Researcher: A threonine at the start of a short helix sits in the middle of this site, with two nanobody loops meeting around it. The target is a carrier domain-containing protein from Bacillota, possibly just one domain of it.

Target sequence: MSITKDDIRALLREICEDDSIYDDDYDLIESGLMDSYAVMELFSRLEDMGYDLQPTRIDRNKLRTISGIAELLGATDR

Starting nanobody: QVQLQESGGGLVQAGGSLRLSCTTSGLTSSIEAISWFRQAPGEEREFVGAIIIEFGRTDYADSVKGRFTISRDNAKNTFYLQMNSLKTEDTAVYYCAAFRGFLDVREDEVDYWGQGTQVTVSS

Predicted starting complex, target first:
Amino acid sequence: MSITKDDIRALLREICEDDSIYDDDYDLIESGLMDSYAVMELFSRLEDMGYDLQPTRIDRNKLRTISGIAELLGATDR
Amino acid sequence: QVQLQESGGGLVQAGGSLRLSCTTSGLTSSIEAISWFRQAPGEEREFVGAIIIEFGRTDYADSVKGRFTISRDNAKNTFYLQMNSLKTEDTAVYYCAAFRGFLDVREDEVDYWGQGTQVTVSS
């Protein structure tokens, strides 16, 4: 169940339909990429991968950047 | 103006069941989550569970998972907390709360509170 930052980028690219590679600290929420539907799709995908996540218990700021999402998931830096 | 009113509290034997209602009025599209909190005497108010209104997703505190269920009446602005297999430690005043978001529904981020309803579980 080890996910990498590159895996997170690939998921976000697919969910947000955006082929750009973003810096680990790019603000996904202010940019408009992580709207309510993208957030719920991300959680759905992560739960299919075996993560036990509860949206209402997740700090919104963790979802703001790739670095935050990586910390939330215990991701390796690849 | 969003208003929340809880009902359905009462006295119940341990192992029993009780259903609480949270009747809402003035609920706008900006309200994304409804949550239940509870507070026992001398304790902090604690999260019980939440429903993300648009998506129907429910989340629960570990202490109530598998015993409590949150649902919504499709025809009405009423949310339910079904409490099964009640324990004496479930004794508390139960509050419903409304949030303008659904991430990290903390007590200090509540936009609207209900008045509370007492649940007492006797052994």

Modeller: That threonine is the target's T56, numbering sequentially along each chain rather than by an antibody scheme. The binder's CDR2 and CDR3 reach it and the neighbouring helix, which carries target S36, Y37, V39 and M40. All structures and effects on binding here are computed, not measured. Each mutant is compared with the parent, the best design up to that point.

Researcher: What does A50Q+D59Q+V105H do?

Modeller: It is predicted to impair binding severely. In the parent, all three binder residues touch target T56: A50 rests against it, D59 hydrogen-bonds to its side chain and backbone, and V105 pairs with it backbone to backbone. The mutant has no reliable placement. Larger side chains may crowd the threonine, though no single change can be blamed.

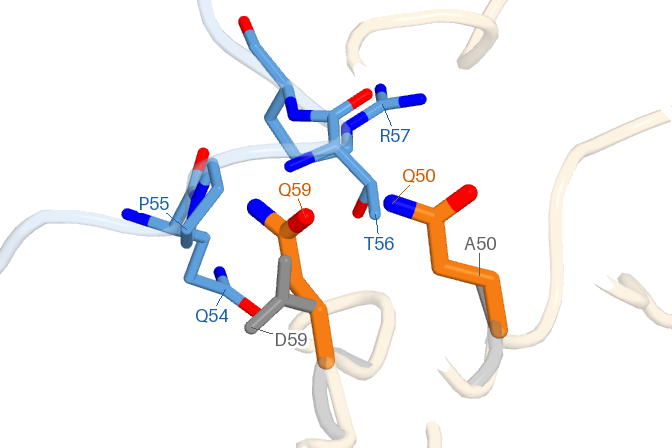
D59Q+A50Q laid onto the parent's pose near target Q54, P55, T56 and R57, with old side chains gray, new ones orange and target residues blue. These views use one predicted model apiece and draw its polar contacts as dashes; only those that persist from model to model count as bonds in the text.

Researcher: And L103D, in CDR3?

Modeller: A large predicted loss of binding. The leucine lies against target P55, R60 and L63, and with aspartate the complex becomes uncertain. Despite the nearby arginine, this patch seems to want a hydrophobic partner, probably because burying a carboxylate beside proline and leucine is costly.

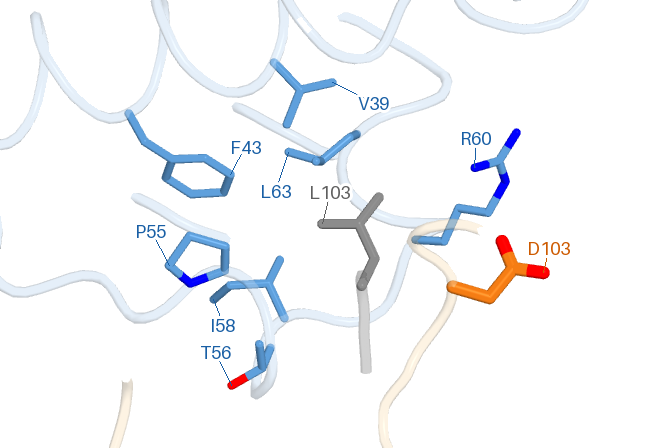
L103D laid onto the parent's pose among target V39, P55, R60 and L63.

Researcher: How about E54K+L103F+D104E?

Modeller: This is predicted to improve binding, and it becomes the parent. Binder F103 keeps the leucine's partners and also reaches target V39, plausibly filling the hydrophobic patch better. Binder K54 still hydrogen-bonds to target Y37 and now leans against it. Binder E104 retains the backbone hydrogen bonds to target T56 and I58, and remains close to the like-charged target D59. Elsewhere, target D52 gains a salt bridge with binder K65 but also comes near the acidic binder D62. This mutant alone cannot show which change helps.

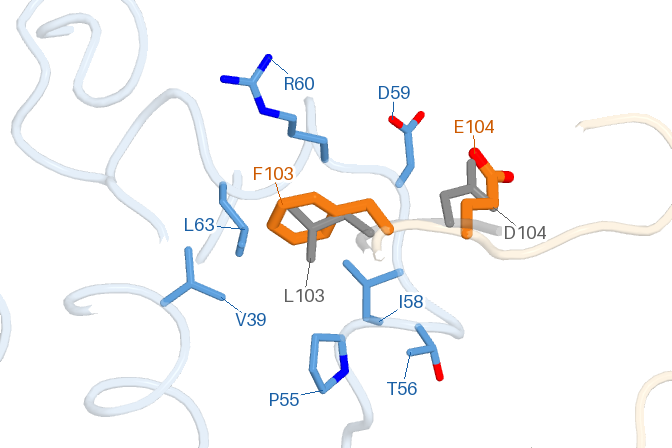
D104E+L103F beside target V39, P55, I58, D59, R60 and L63.

Researcher: What happens with D59Y?

Modeller: Binding is predicted to suffer badly, so the parent stays. The binder's aspartate, in CDR2, sits against target Q54 and hydrogen-bonds to T56. Tyrosine yields no dependable arrangement, presumably because a bulky ring cannot reproduce those short polar links.

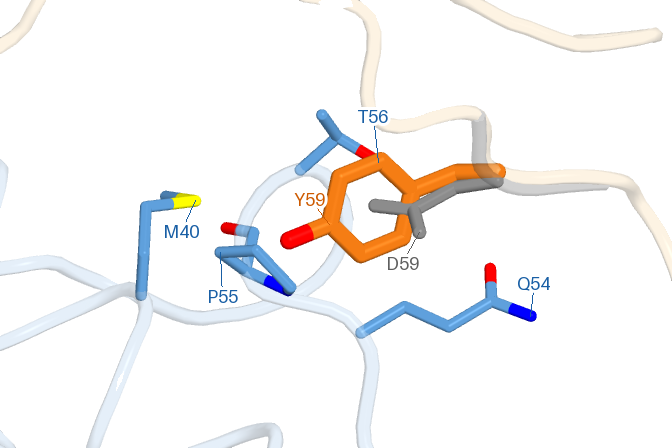
D59Y laid onto the parent's pose near target Q54, P55 and T56.

Researcher: Back in CDR3, what about F102T?

Modeller: It is predicted to impair binding. The ring covers target S36, V39, M40 and P55, whereas threonine only grazes target R60. The interface rearranges: binder K54 and F103 pick up target S36, and binder E104 bonds to the backbone of target R60. However, F103 leaves target L63, and E104 loses its backbone bonds to target T56 and I58. The ring may therefore help position the whole loop.

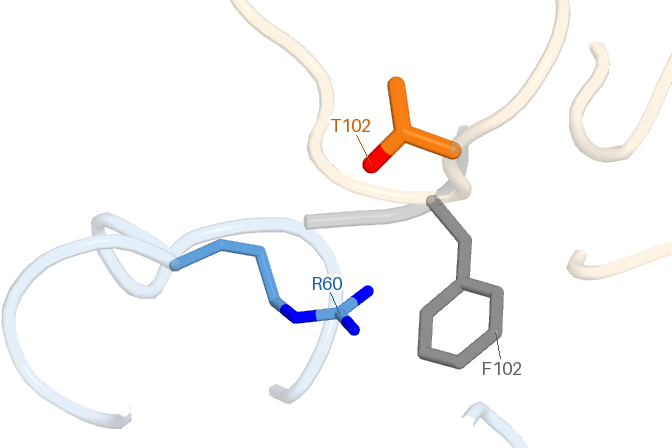
F102T near target R60, with the parent binder laid onto the mutant's pose.

Researcher: And I52L, in CDR2?

Modeller: That too is predicted to impair binding. Isoleucine touches target M40, P55 and T56, while leucine keeps only M40. Binder R57 also loses target M40, and binder F47 and A50 lose their contacts. New polar links, including a salt bridge from binder D59 to target R57, apparently do not compensate. The two side chains are the same size, so shape is the likely issue.

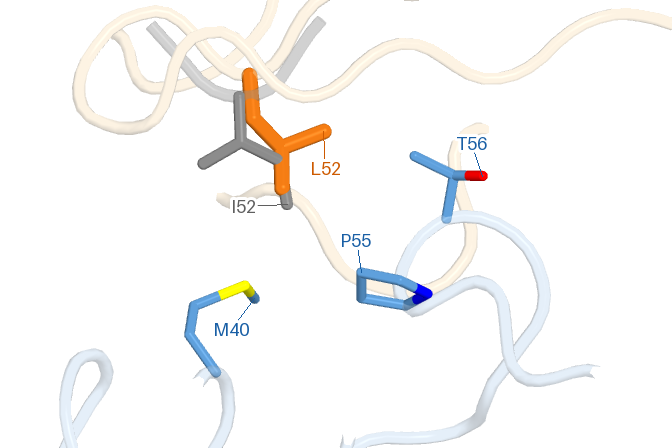
I52L beside target M40, P55 and T56.

Researcher: What about I52Y at the same position?

Modeller: The predicted impairment is large. No trustworthy pose emerges, and the space between target M40, P55 and T56 is probably too tight for a tyrosine.

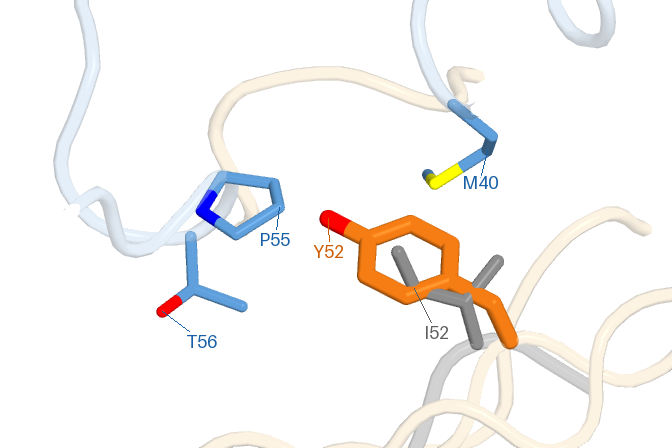
I52Y with target M40, P55 and T56.

Researcher: How does F55V fare?

Modeller: It is predicted to impair binding sharply. This CDR2 phenylalanine spreads across target S36, Y37 and M40, and with valine the binder has no convincing position. Valine is hydrophobic too, but likely too short to cover that helix face.

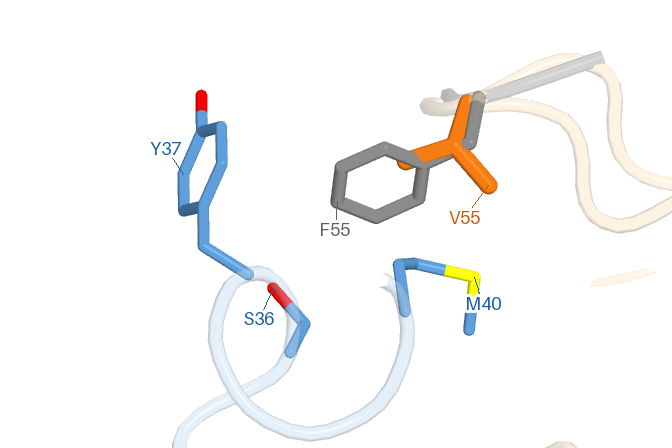
F55V laid onto the parent's pose against target S36, Y37 and M40.

Researcher: What does D59S give?

Modeller: A steep predicted drop in binding, with the docking left unresolved. Serine is small and can hydrogen-bond, so bulk cannot be the whole problem at binder position 59. The aspartate's reach and charge probably both matter beside target T56.

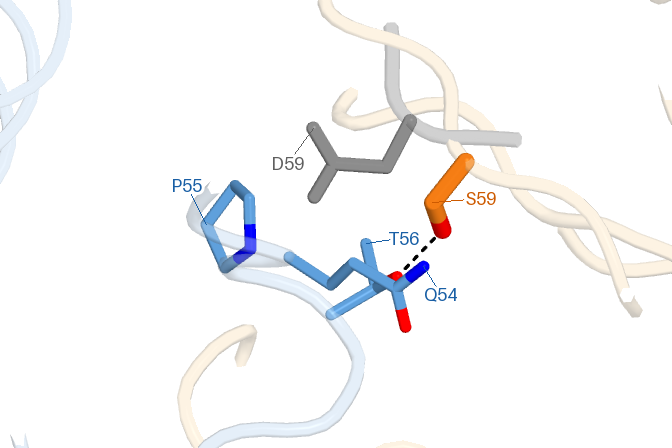
D59S near target Q54, P55 and T56.

Researcher: And R57Y+D59R+E104P?

Modeller: Together they are predicted to impair binding greatly. Binder R57 normally lies along target M40 and P55, forms a salt bridge with E47 and hydrogen-bonds to the L53 backbone. Tyrosine lacks its charge, arginine reverses the charge at binder position 59, and proline removes the backbone NH at 104, where the main chain pairs with the target. No credible complex remains, and any of these could be responsible.

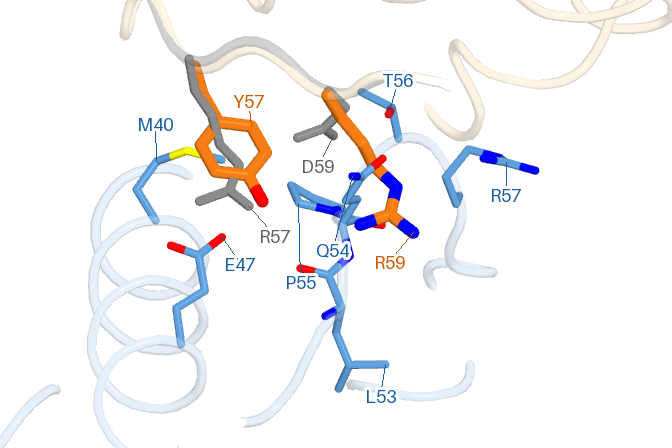
R57Y+D59R laid onto the parent's pose near target M40, E47, L53, P55 and T56.

Researcher: What about K54E, which restores the starting residue?

Modeller: It is predicted to improve binding greatly and becomes the parent, carrying F103 and E104 forward. Glutamate keeps the hydrogen bond to target Y37 without the lysine's packing. Further along CDR2, binder R57 and the backbone of T58 gain hydrogen bonds to target Q54, and binder D59 settles against target R57. Meanwhile D59 gives up its bond to the target T56 backbone, and binder F47 and A50 lose contact. These shifts do not clearly explain so large a gain. The result does imply that the earlier improvement comes from the CDR3 pair, despite the lysine.

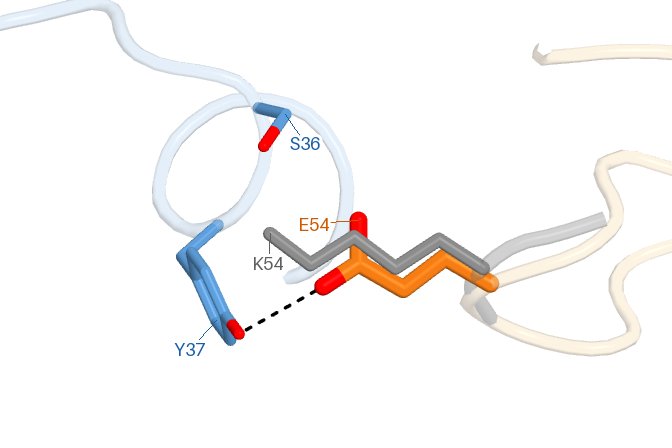
K54E beside target S36 and Y37.

Researcher: On this parent, what does I52H do?

Modeller: Predicted binding falls a long way. The isoleucine here nestles against target M40 and T56, and histidine leaves the binder without a settled position. A flat, polar ring seems a poor substitute in that snug spot.

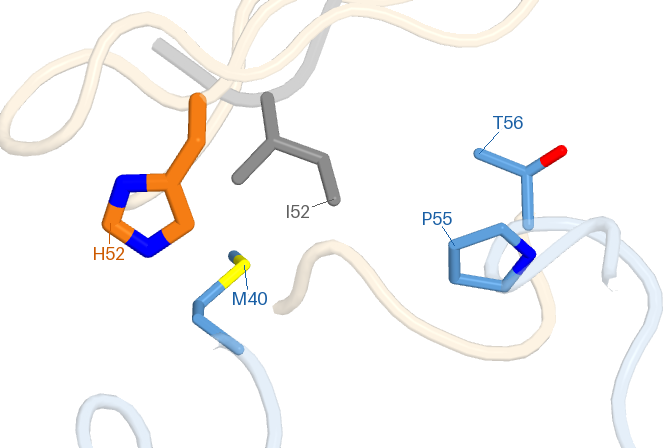
I52H near target M40, P55 and T56.

Researcher: And I52V+E54I+V105L?

Modeller: The combination is predicted to impair binding heavily. Binder V52 holds target M40 but loses T56, and I54 only brushes target Y37, with no way to hydrogen-bond through its side chain. L105 keeps the valine's contacts with target T56. Binder F102 and E104 gain backbone bonds to target T56 and P55 respectively, while E104 stops resting on target I58. The CDR2 losses look the likelier cause, but the changes are not separated.

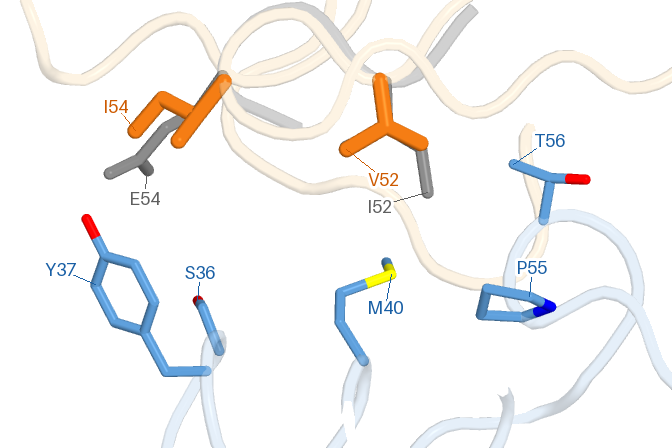
I52V+E54I near target Y37, M40, P55 and T56.

Researcher: How about E54V+T58N+D59S?

Modeller: It is predicted to impair binding by a wide margin. In the parent, binder E54 bonds to target Y37, the binder T58 backbone bonds to target Q54, and binder D59 has a hydrogen bond to target T56 and a salt bridge with target R57. The mutant cannot be placed with confidence. D59S is damaging alone in an earlier parent, so this says little about the other two changes.

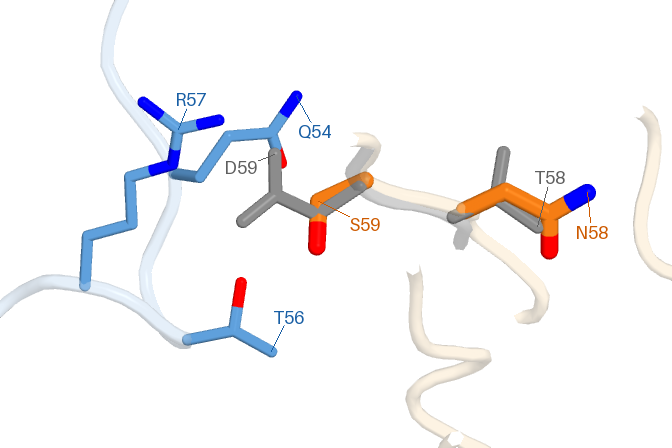
D59S+T58N laid onto the parent's pose near target Q54, T56 and R57.

Researcher: What is the effect of F102M?

Modeller: A major predicted impairment. Methionine still touches target S36 and M40 and gains a backbone bond to T56, but it loses V39 and P55. As with threonine, the broad coverage of the ring seems to be what is missing, although the contacts do not explain why this loss is larger.

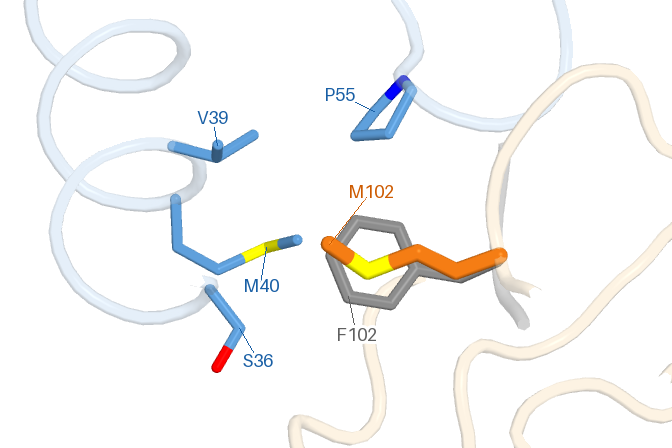
F102M among target S36, V39, M40 and P55.

Researcher: And V105A?

Modeller: Binding is predicted to be much weaker, with no well-defined complex. Binder V105 meets target T56 through both packing and a backbone hydrogen bond. Alanine could in principle keep that bond, which suggests that the valine side chain matters, either by covering the threonine or by steadying CDR3.

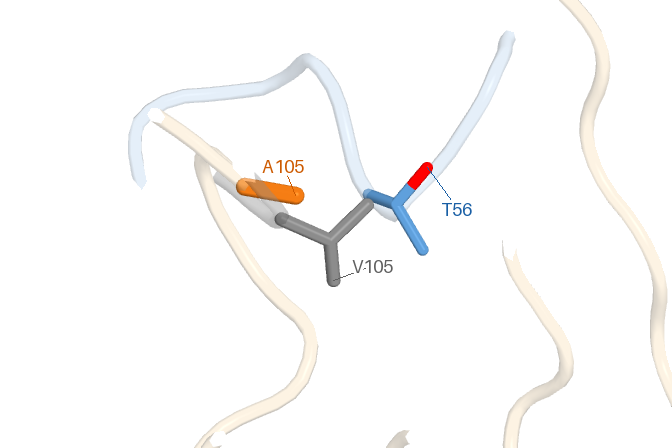
V105A beside target T56.

Researcher: What does I52L do in the current parent?

Modeller: This time it is predicted to impair binding severely. The isoleucine's contacts with target M40 and T56 give way to an uncertain pose. Leucine is disfavoured in both parents, but the size of the penalty depends on the background.

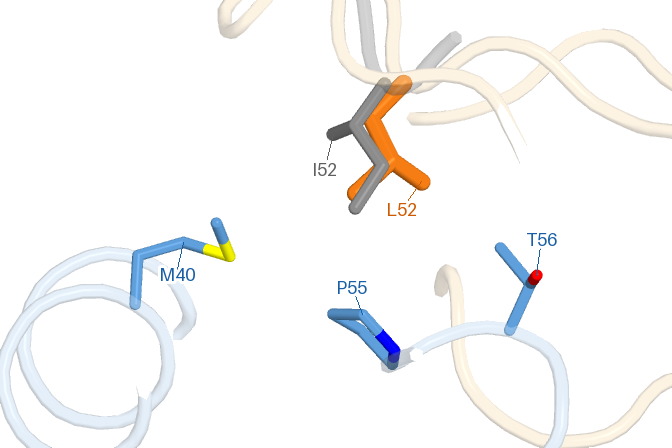
I52L in the current parent, near target M40, P55 and T56.

Researcher: What about R57K+E104R+V105S?

Modeller: These are predicted to impair binding strongly. Lysine keeps the charge at binder position 57 but lacks the guanidinium group that can link target E47, L53 and Q54 at once. Arginine at binder position 104 removes a like-charge pairing with target D59, yet target R60 is also close. Serine gives up the valine's hydrophobic surface against target T56. With no reliable structure, a benefit from one change could be hidden by the others.

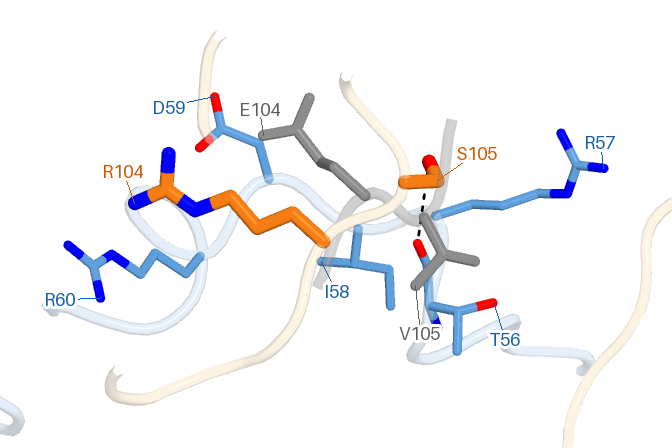
E104R+V105S near target T56, I58, D59 and R60.

Researcher: And E54W?

Modeller: It is predicted to impair binding considerably. The glutamate's hydrogen bond to target Y37 is replaced by no contact that can be trusted. Since lysine also bonds to Y37 and still fares worse than glutamate, this position may favour an acidic side chain in particular.

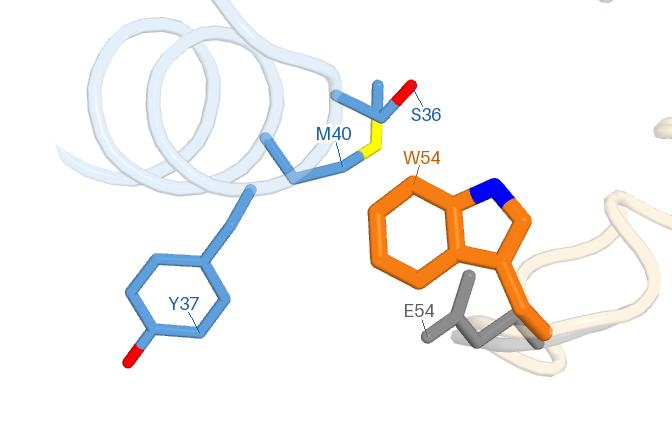
E54W beside target S36, Y37 and M40.

Researcher: Which design comes out best overall?

Modeller: The starting nanobody with L103F+D104E. It has a confidently modelled interface and is predicted to bind far better than the start. The two changes never appear apart, so they share the credit, although only F103 adds a direct contact.

Final sequence: QVQLQESGGGLVQAGGSLRLSCTTSGLTSSIEAISWFRQAPGEEREFVGAIIIEFGRTDYADSVKGRFTISRDNAKNTFYLQMNSLKTEDTAVYYCAAFRGFFEVREDEVDYWGQGTQVTVSS

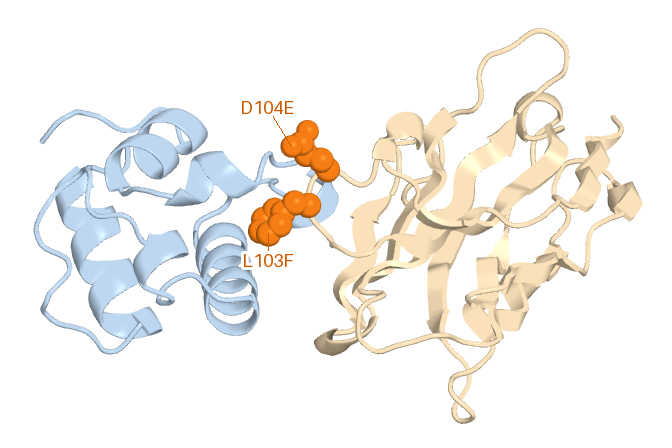
The whole final complex, with the target pale blue, the binder pale orange and the side chains that differ from the start as orange spheres.

Researcher: So what does this target want from a binder?

Modeller: The predictions favour phenylalanines at binder positions 55, 102 and 103, covering the largely hydrophobic surface formed by target Y37, V39, M40, P55 and L63. Around target T56 they favour a close fit: isoleucine at 52, valine at 105 and aspartate at 59, which also pairs with target R57. The backbone of binder E104 and V105 should stay free to bond with target T56 and I58. At the edge, they favour glutamate at 54 for target Y37, and arginine at 57 for target E47, though that arginine is only ever changed alongside other residues.

They argue against shrinking the aromatic side chains, putting an acid at 103, using lysine or tryptophan at 54, trimming the valine at 105, or replacing binder I52 or D59, even with something similar.